# Antibody changes against a putative DNA-binding protein from Bacillaceae

The antibody Fv covered a mostly helical surface of its target, a putative DNA-binding protein from Bacillaceae. The patch included a short loop, with acidic, basic and hydrophobic side chains on the helices around it.

Target sequence: MDQERWGRRIKAYRKLKGYTQVEFSDAIGVSLSIVGEIERGKRKPTKEFLERTVETLGVPLVELEPPHEK

Starting design: VH: QVQLVQSGAEVKKPGASVKVSCKASGYTFTADMINWMRQAPGQGLEWMGWINILNGLTTYADKFQGRVTFTLDTSISTAYMELSRLRSDDTAVYYCARKPFGPVKPRNSFDIWGQGTLVTVSS VL: DVVMTQSPLSLPVTLGQPASISCRSSQSLVEDDGISLLHWYLQKPGQSPQLLIYLVSNRFSGVPDRFSGSGSGTDFTLKISRVEAEDVGVYYCMQTLYRNYTFGQGTKLEIK

Computed backbone of the complex, before any changes:
């Protein structure tokens, strides 16, 4: 499912950039429970969430987006 | 030298507002959180909330929701805290403190504090 | 709100002796990645607070190695191996897991 793939990639890039989950939630202004649900694939990231993630982590959306199957 | 410099002491009457400034010097004011705390005379520390310098987002402690406003003027590297409808029990020293982002140590904590601003509320 | 309870509240110590300060939270401070979000500050007389220890056990830059932190979950300890005169002040623990960040009541350390 796309939201599980999104969650795994968001978590991977967050950790690569050296953020704890709480640091990340504070930096993007989204509650810790929502970040946790998104990373675990239980909630779909909104456009706004992704924009704030791109800005905060300095990772382009194309890098954050799960690869399409070929 | 990296520091946060706060505005001077203020004396206010009940019902007034106060606005405390917190100016950053010695570092770039672009990618931090500014947290606000207060300390009543002879008492402990109380967190009031934060403002994210990068995007202007705010979080206010429940106790202060509706009475406190955090703002920024990034052109002069300054954060502001405004507390309205002052009461005598708002008499305290008010502090700003920096909380750096992610990979920058120290993580998730306040590494630089302002010198404090005494606000006295009395009739 | 998460209640942070420090013990003791007053800590008279003989110069050169060890000191230990306890901090207990009413809720676990562990986040999903297994990190406890607990920090220690020192407020020396007439000064603003200064960071000592972040994330339980990490000494901030310039903090002497006689300061150490330990614990997890709900129970945390700050230790000073040999108290010096400049260690006088009020020590606070603080949690940053829950959005109403909360401090302990403070522990006043003084030389007897």

Binder residues carry H: (heavy) or L: (light) and are numbered sequentially along each chain; target residues have no prefix. All structures were predicted, and the binding outcomes were computed from them rather than measured.

## 1. H:Lys99Tyr/L:Leu37Tyr

With H:Lys99Tyr/L:Leu37Tyr in place, the target was predicted to be engaged worse than by the starting design, which remained the incumbent. H:Lys99 had formed a salt bridge with Asp26, and L:Leu37 had rested against Val22. The mutant could not be placed reliably, leaving the tyrosines' contacts unknown.

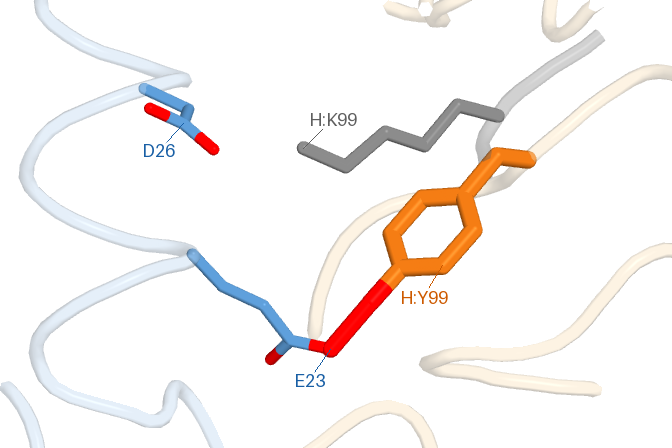
H:Lys99Tyr with Glu23 and Asp26; the old side chain is gray, the new one orange and target residues blue. Each close-up shows one of several predicted models, with close polar atoms joined by dashes; the discussion ignores those that don't recur across predictions.

## 2. H:Pro103Leu/L:Glu31Asp/L:Tyr101Arg

With H:Pro103Leu/L:Glu31Asp/L:Tyr101Arg, predicted binding improved greatly, making this mutant the incumbent. In CDR-H3, proline had only grazed the target. Leucine, which has the backbone NH that proline lacks, made a main-chain hydrogen bond with Lys17 and lay against Lys17 and Gly18.

In CDR-L3, arginine replaced tyrosine's hydrogen bond to Asp26 with a salt bridge, while H:Lys99 lost its own. L:Asp31 stayed peripheral. Either new bond may have helped, but no change was tested alone.

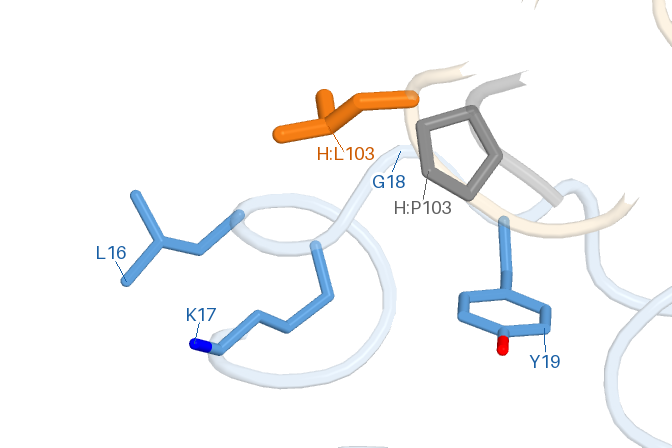
H:Pro103Leu with Leu16, Lys17, Gly18 and Tyr19.

## 3. H:Lys99Leu/H:Phe101Leu

The H:Lys99Leu/H:Phe101Leu mutant was a keeper: predicted to bind better, it became the incumbent. H:Leu99 only brushed Glu23, as lysine had, so shedding a now unpaired charge may have helped. H:Leu101 kept phenylalanine's Tyr19 contact and traded Ala27 for Glu23. Elsewhere, H:Met33 met Ala27 and H:Leu57 met Ile28, adding hydrophobic contact.

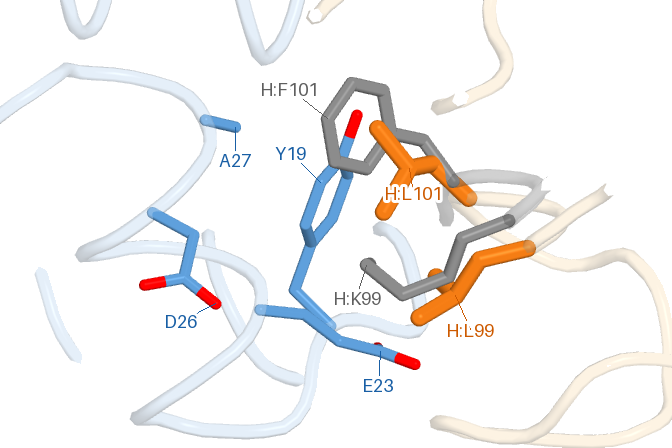
H:Lys99Leu/H:Phe101Leu with Tyr19, Glu23, Asp26 and Ala27.

## 4. H:Ala31Asn/H:Leu101Val/H:Leu103Pro

The complex bearing H:Ala31Asn/H:Leu101Val/H:Leu103Pro was modelled as far looser than the incumbent's. Proline lost the Lys17 backbone bond, and the shorter valine reached Tyr19 but no longer Glu23. H:Asn31 in CDR-H1 added only a glancing contact with Tyr19.

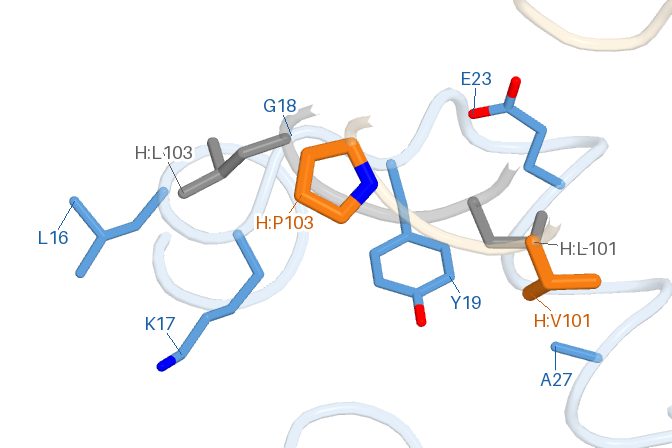
H:Leu101Val/H:Leu103Pro with Lys17, Gly18, Tyr19 and Glu23.

## 5. H:Leu99Ile/H:Gly102Val/L:Leu37Val

Summed up briefly, the prediction for H:Leu99Ile/H:Gly102Val/L:Leu37Val was far worse. H:Val102 pressed against Gly18 and Tyr19, which glycine had skimmed; L:Val37 retained Val22, and H:Ile99 had no lasting contact. The binder shifted and lost packing at Glu23, Ala27 and Ile28, perhaps because the target loop left little room for a side chain at H:102.

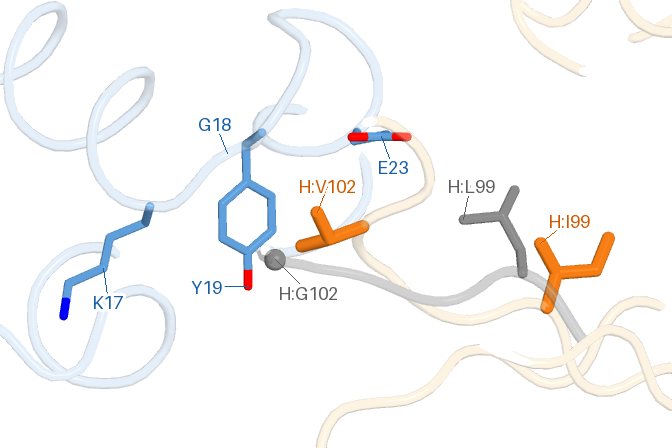
H:Leu99Ile/H:Gly102Val with Lys17, Gly18, Tyr19 and Glu23.

## 6. H:Leu54Phe/H:Pro100Asn/L:Leu37Phe

Our model estimated that H:Leu54Phe/H:Pro100Asn/L:Leu37Phe sharply diminished binding. H:Leu54 had lain against Glu55 and L:Leu37 against Val22, while H:Pro100 had grazed Glu23. No dependable pose emerged, so crowding by the rings or a floppier CDR-H3 remained guesses.

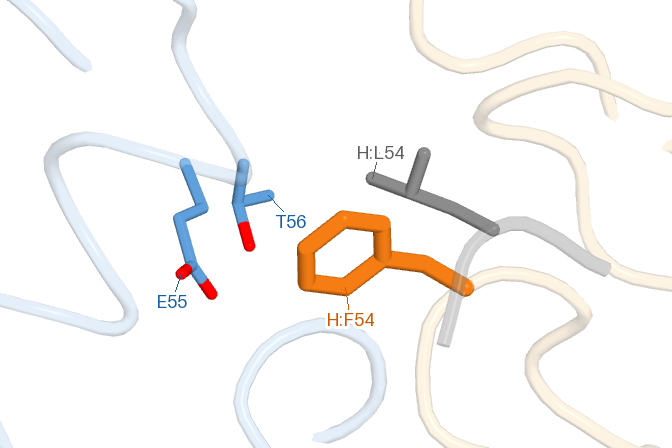
H:Leu54Phe with Glu55 and Thr56.

## 7. H:Leu103Pro/L:Leu97Phe

With H:Leu103Pro/L:Leu97Phe in place, predicted engagement was worse than the incumbent's. L:Phe97 in CDR-L3 kept the Leu32 contact and also reached Val22. Proline still touched Lys17 but lacked the backbone bond, a loss the extra hydrophobic contact apparently did not repay.

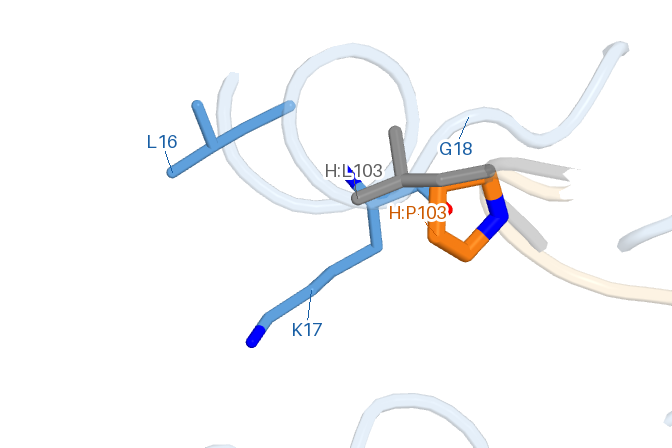
H:Leu103Pro with Leu16, Lys17 and Gly18.

## 8. H:Trp50Lys/L:Asp32Gln/L:Asp33Gln

Under H:Trp50Lys/L:Asp32Gln/L:Asp33Gln, computed binding suffered heavily. In CDR-L1, L:Asp32 had paired with Arg40 and L:Asp33 with Lys11 and Arg14, while H:Trp50 had lain against Asp26. The mutant's placement was uncertain, but neutral glutamines cannot form salt bridges, and lysine lacks tryptophan's broad packing face.

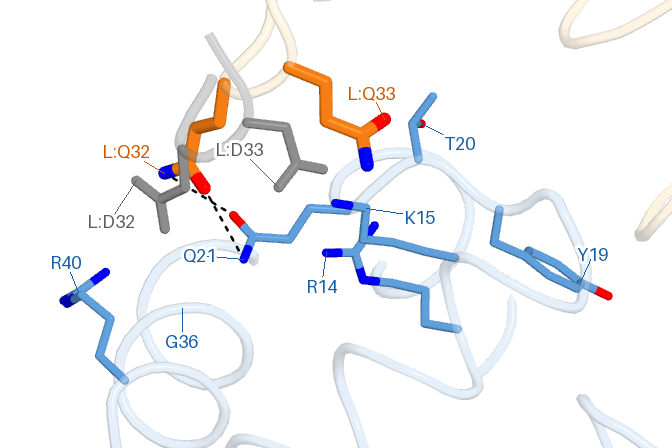
L:Asp32Gln/L:Asp33Gln with Arg14, Gln21 and Arg40.

## 9. H:Leu103Val/L:Asp31Ser/L:Asp33Glu

The H:Leu103Val/L:Asp31Ser/L:Asp33Glu mutant was dropped, with far weaker predicted binding. Valine kept the Lys17 bond but lost Gly18, and serine made no stable contact. The longer L:Glu33 retained Arg14, lost Lys11 and engaged Gln21, which L:Asp32 released. Preserving the charge and the backbone bond was apparently not enough.

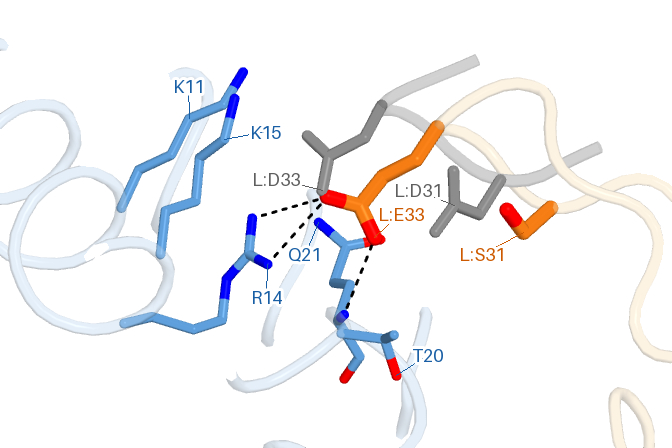
L:Asp31Ser/L:Asp33Glu with Lys11, Arg14 and Gln21.

## 10. H:Leu99Gln/H:Leu103Pro

The complex bearing H:Leu99Gln/H:Leu103Pro was expected to be much looser than the incumbent's. Proline gave up the backbone bond and merely skimmed Lys17 and Gly18. Glutamine lost only a faint touch on Glu23, so the contacts said little about its share.

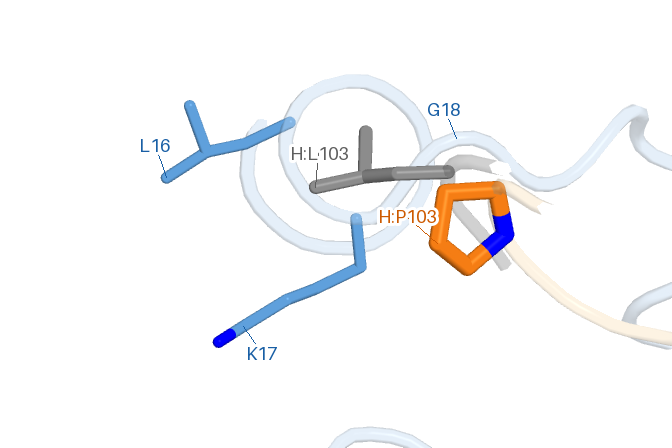
H:Leu103Pro with Leu16, Lys17 and Gly18.

## 11. H:Asn52Leu/H:Asn108Trp/L:Thr96Ser

In short, H:Asn52Leu/H:Asn108Trp/L:Thr96Ser was predicted to be far worse. H:Asn52 had hydrogen-bonded to Ala27's backbone and H:Asn108 to Thr20 and Glu23, while L:Thr96 had brushed Val22. No trustworthy pose was found; the lost amide groups and tryptophan's bulk were plausible causes.

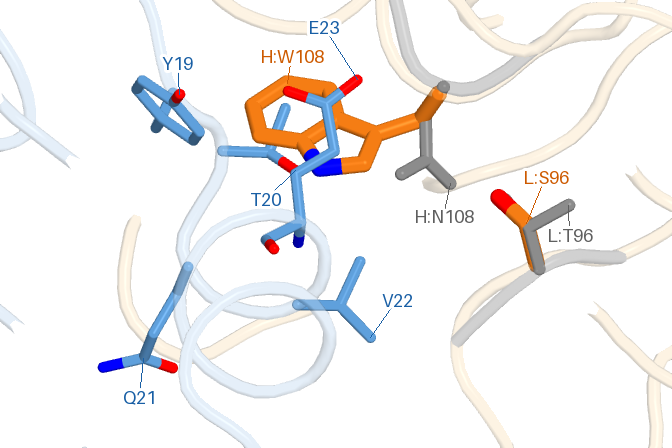
H:Asn108Trp/L:Thr96Ser with Thr20, Val22 and Glu23, the mutant laid onto the earlier design's pose.

## 12. H:Gly102Leu/H:Leu103Pro

Our model estimated that H:Gly102Leu/H:Leu103Pro greatly diminished binding. H:Leu102 scarcely reached Tyr19, and proline again forfeited the Lys17 bond. Neighbouring H:Leu101 lost its packing against Tyr19 and Glu23, suggesting that this whole stretch of CDR-H3 was unsettled.

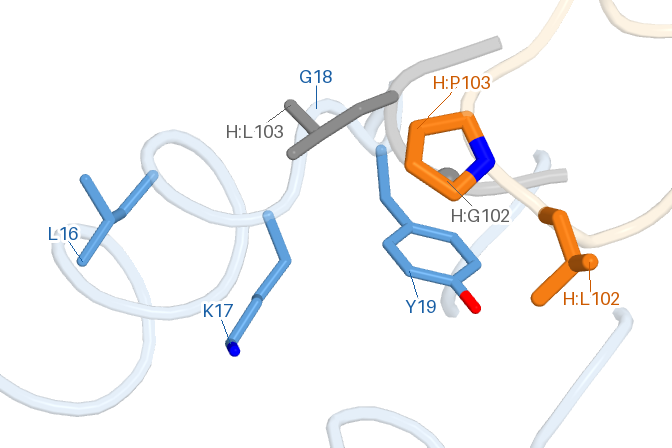
H:Gly102Leu/H:Leu103Pro with Lys17, Gly18 and Tyr19.

## 13. H:Leu103Pro/L:Leu37Tyr

With H:Leu103Pro/L:Leu37Tyr in place, modelled engagement was weaker than the incumbent's. Tyrosine kept Val22 and added a hydrogen bond to Thr20, and H:Asn52 and H:Asn108 gained bonds to Asp26. Losing the Lys17 bond and the CDR-H2 contacts with Ile28 and Glu55 seemingly outweighed these gains.

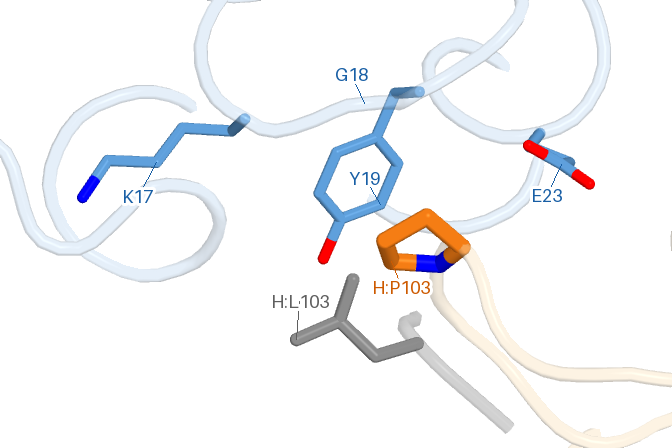
H:Leu103Pro with Lys17, Gly18 and Tyr19, the old binder laid onto the new pose.

## 14. H:Leu54Gly/H:Asn108Ala/L:Asp33Asn

For H:Leu54Gly/H:Asn108Ala/L:Asp33Asn, predicted binding suffered badly. Glycine lost Glu55, and alanine lost the Thr20 hydrogen bond. Neutral L:Asn33 bonded to Tyr19's backbone instead of pairing with Lys11 and Arg14. L:Asp32 switched from Arg40 to Arg14 and approached Glu39, a probably repulsive neighbour.

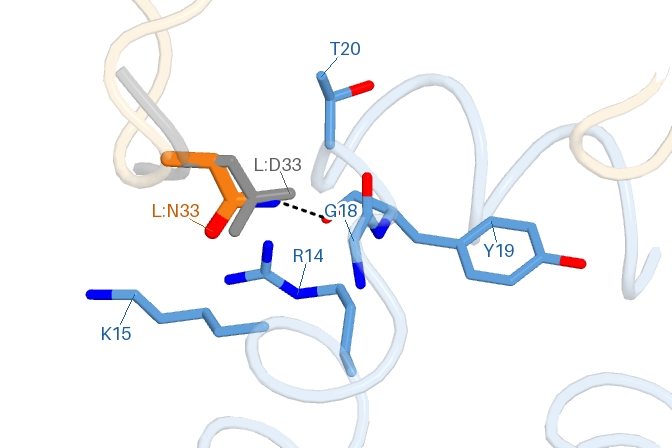
L:Asp33Asn with Arg14, Tyr19 and Thr20, the old binder laid onto the new pose.

## 15. H:Thr58Ile/H:Lys105Pro

The H:Thr58Ile/H:Lys105Pro mutant was set aside, as it was predicted to bind worse. Neither position touched the target consistently before or after, so the contacts did not explain the result.

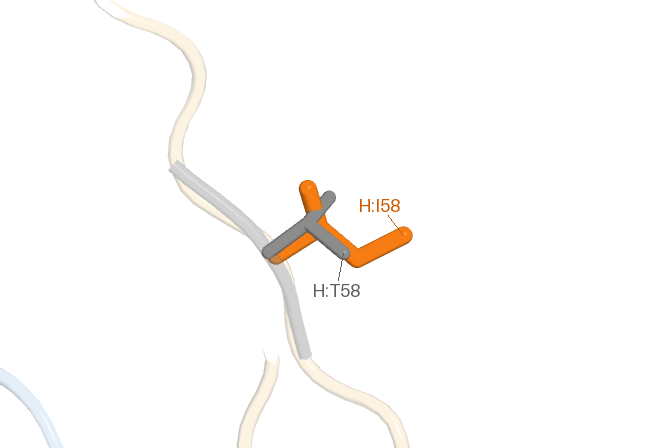
H:Thr58Ile, with no target residue close enough to draw.

## 16. H:Asn108His/L:Asp32Thr/L:Asp33Tyr

The complex bearing H:Asn108His/L:Asp32Thr/L:Asp33Tyr was computed to be far looser than the incumbent's. The CDR-L1 salt bridges vanished, although tyrosine hydrogen-bonded to Arg14. Histidine kept the Thr20 bond but not the backbone bond to Glu23, and H:Leu103 lost its bond to Lys17. Losses in both chains probably contributed.

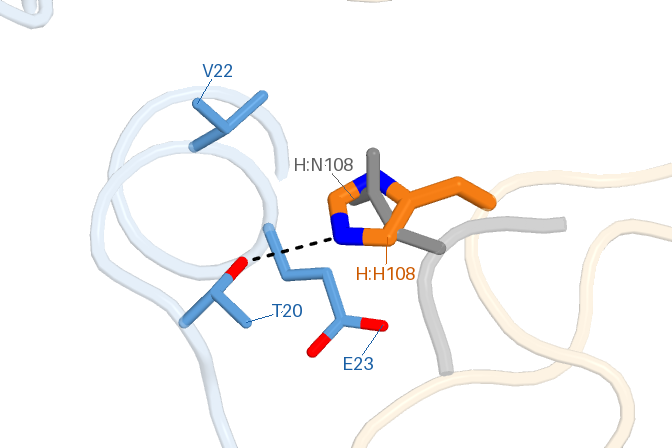
H:Asn108His with Thr20, Val22 and Glu23.

## The final design and what the target wanted

Mutant 3 was best overall, with far better predicted binding than the start and a confidently modelled interface. It carried H:Lys99Leu/H:Phe101Leu/H:Pro103Leu/L:Glu31Asp/L:Tyr101Arg.

Final design: VH: QVQLVQSGAEVKKPGASVKVSCKASGYTFTADMINWMRQAPGQGLEWMGWINILNGLTTYADKFQGRVTFTLDTSISTAYMELSRLRSDDTAVYYCARLPLGLVKPRNSFDIWGQGTLVTVSS VL: DVVMTQSPLSLPVTLGQPASISCRSSQSLVDDDGISLLHWYLQKPGQSPQLLIYLVSNRFSGVPDRFSGSGSGTDFTLKISRVEAEDVGVYYCMQTLYRNRTFGQGTKLEIK

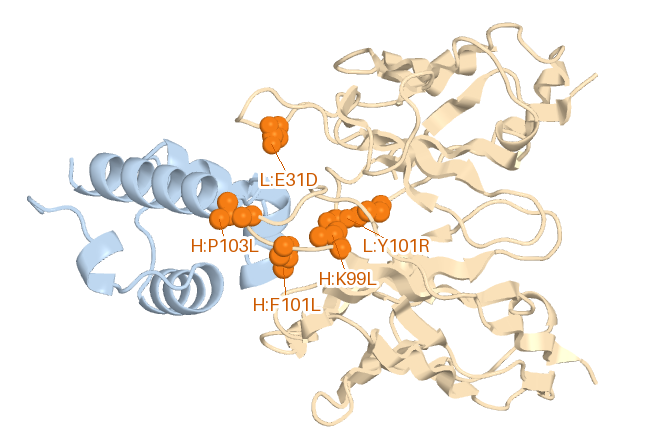
The final complex, target pale blue and binder pale orange, with side chains that differ from the start as orange spheres.

Changes always came in groups, so preferences at single positions were inferred. In CDR-H3, the predictions favored leucine at H:103, bonded backbone to backbone with Lys17, beside a compact glycine at H:102 and a leucine at H:101 spanning Tyr19 and Glu23. They also favored a small amide, H:Asn108, at Thr20 and Glu23.

In the light chain, they favored complementary charges: arginine at L:101 for Asp26, and short acidic side chains at L:32 and L:33 for Arg40, Lys11 and Arg14. Nonpolar packing by L:Leu37, L:Leu97, H:Met33, H:Trp50, H:Leu54 and H:Leu57 supported these anchors, as did H:Asn52's hydrogen bond to Ala27.

The predictions disfavored mutants that restored proline at H:103, added bulk at H:102, replaced H:Asn108 or L:Leu37, lengthened L:Asp33, or removed the charges at L:32 and L:33.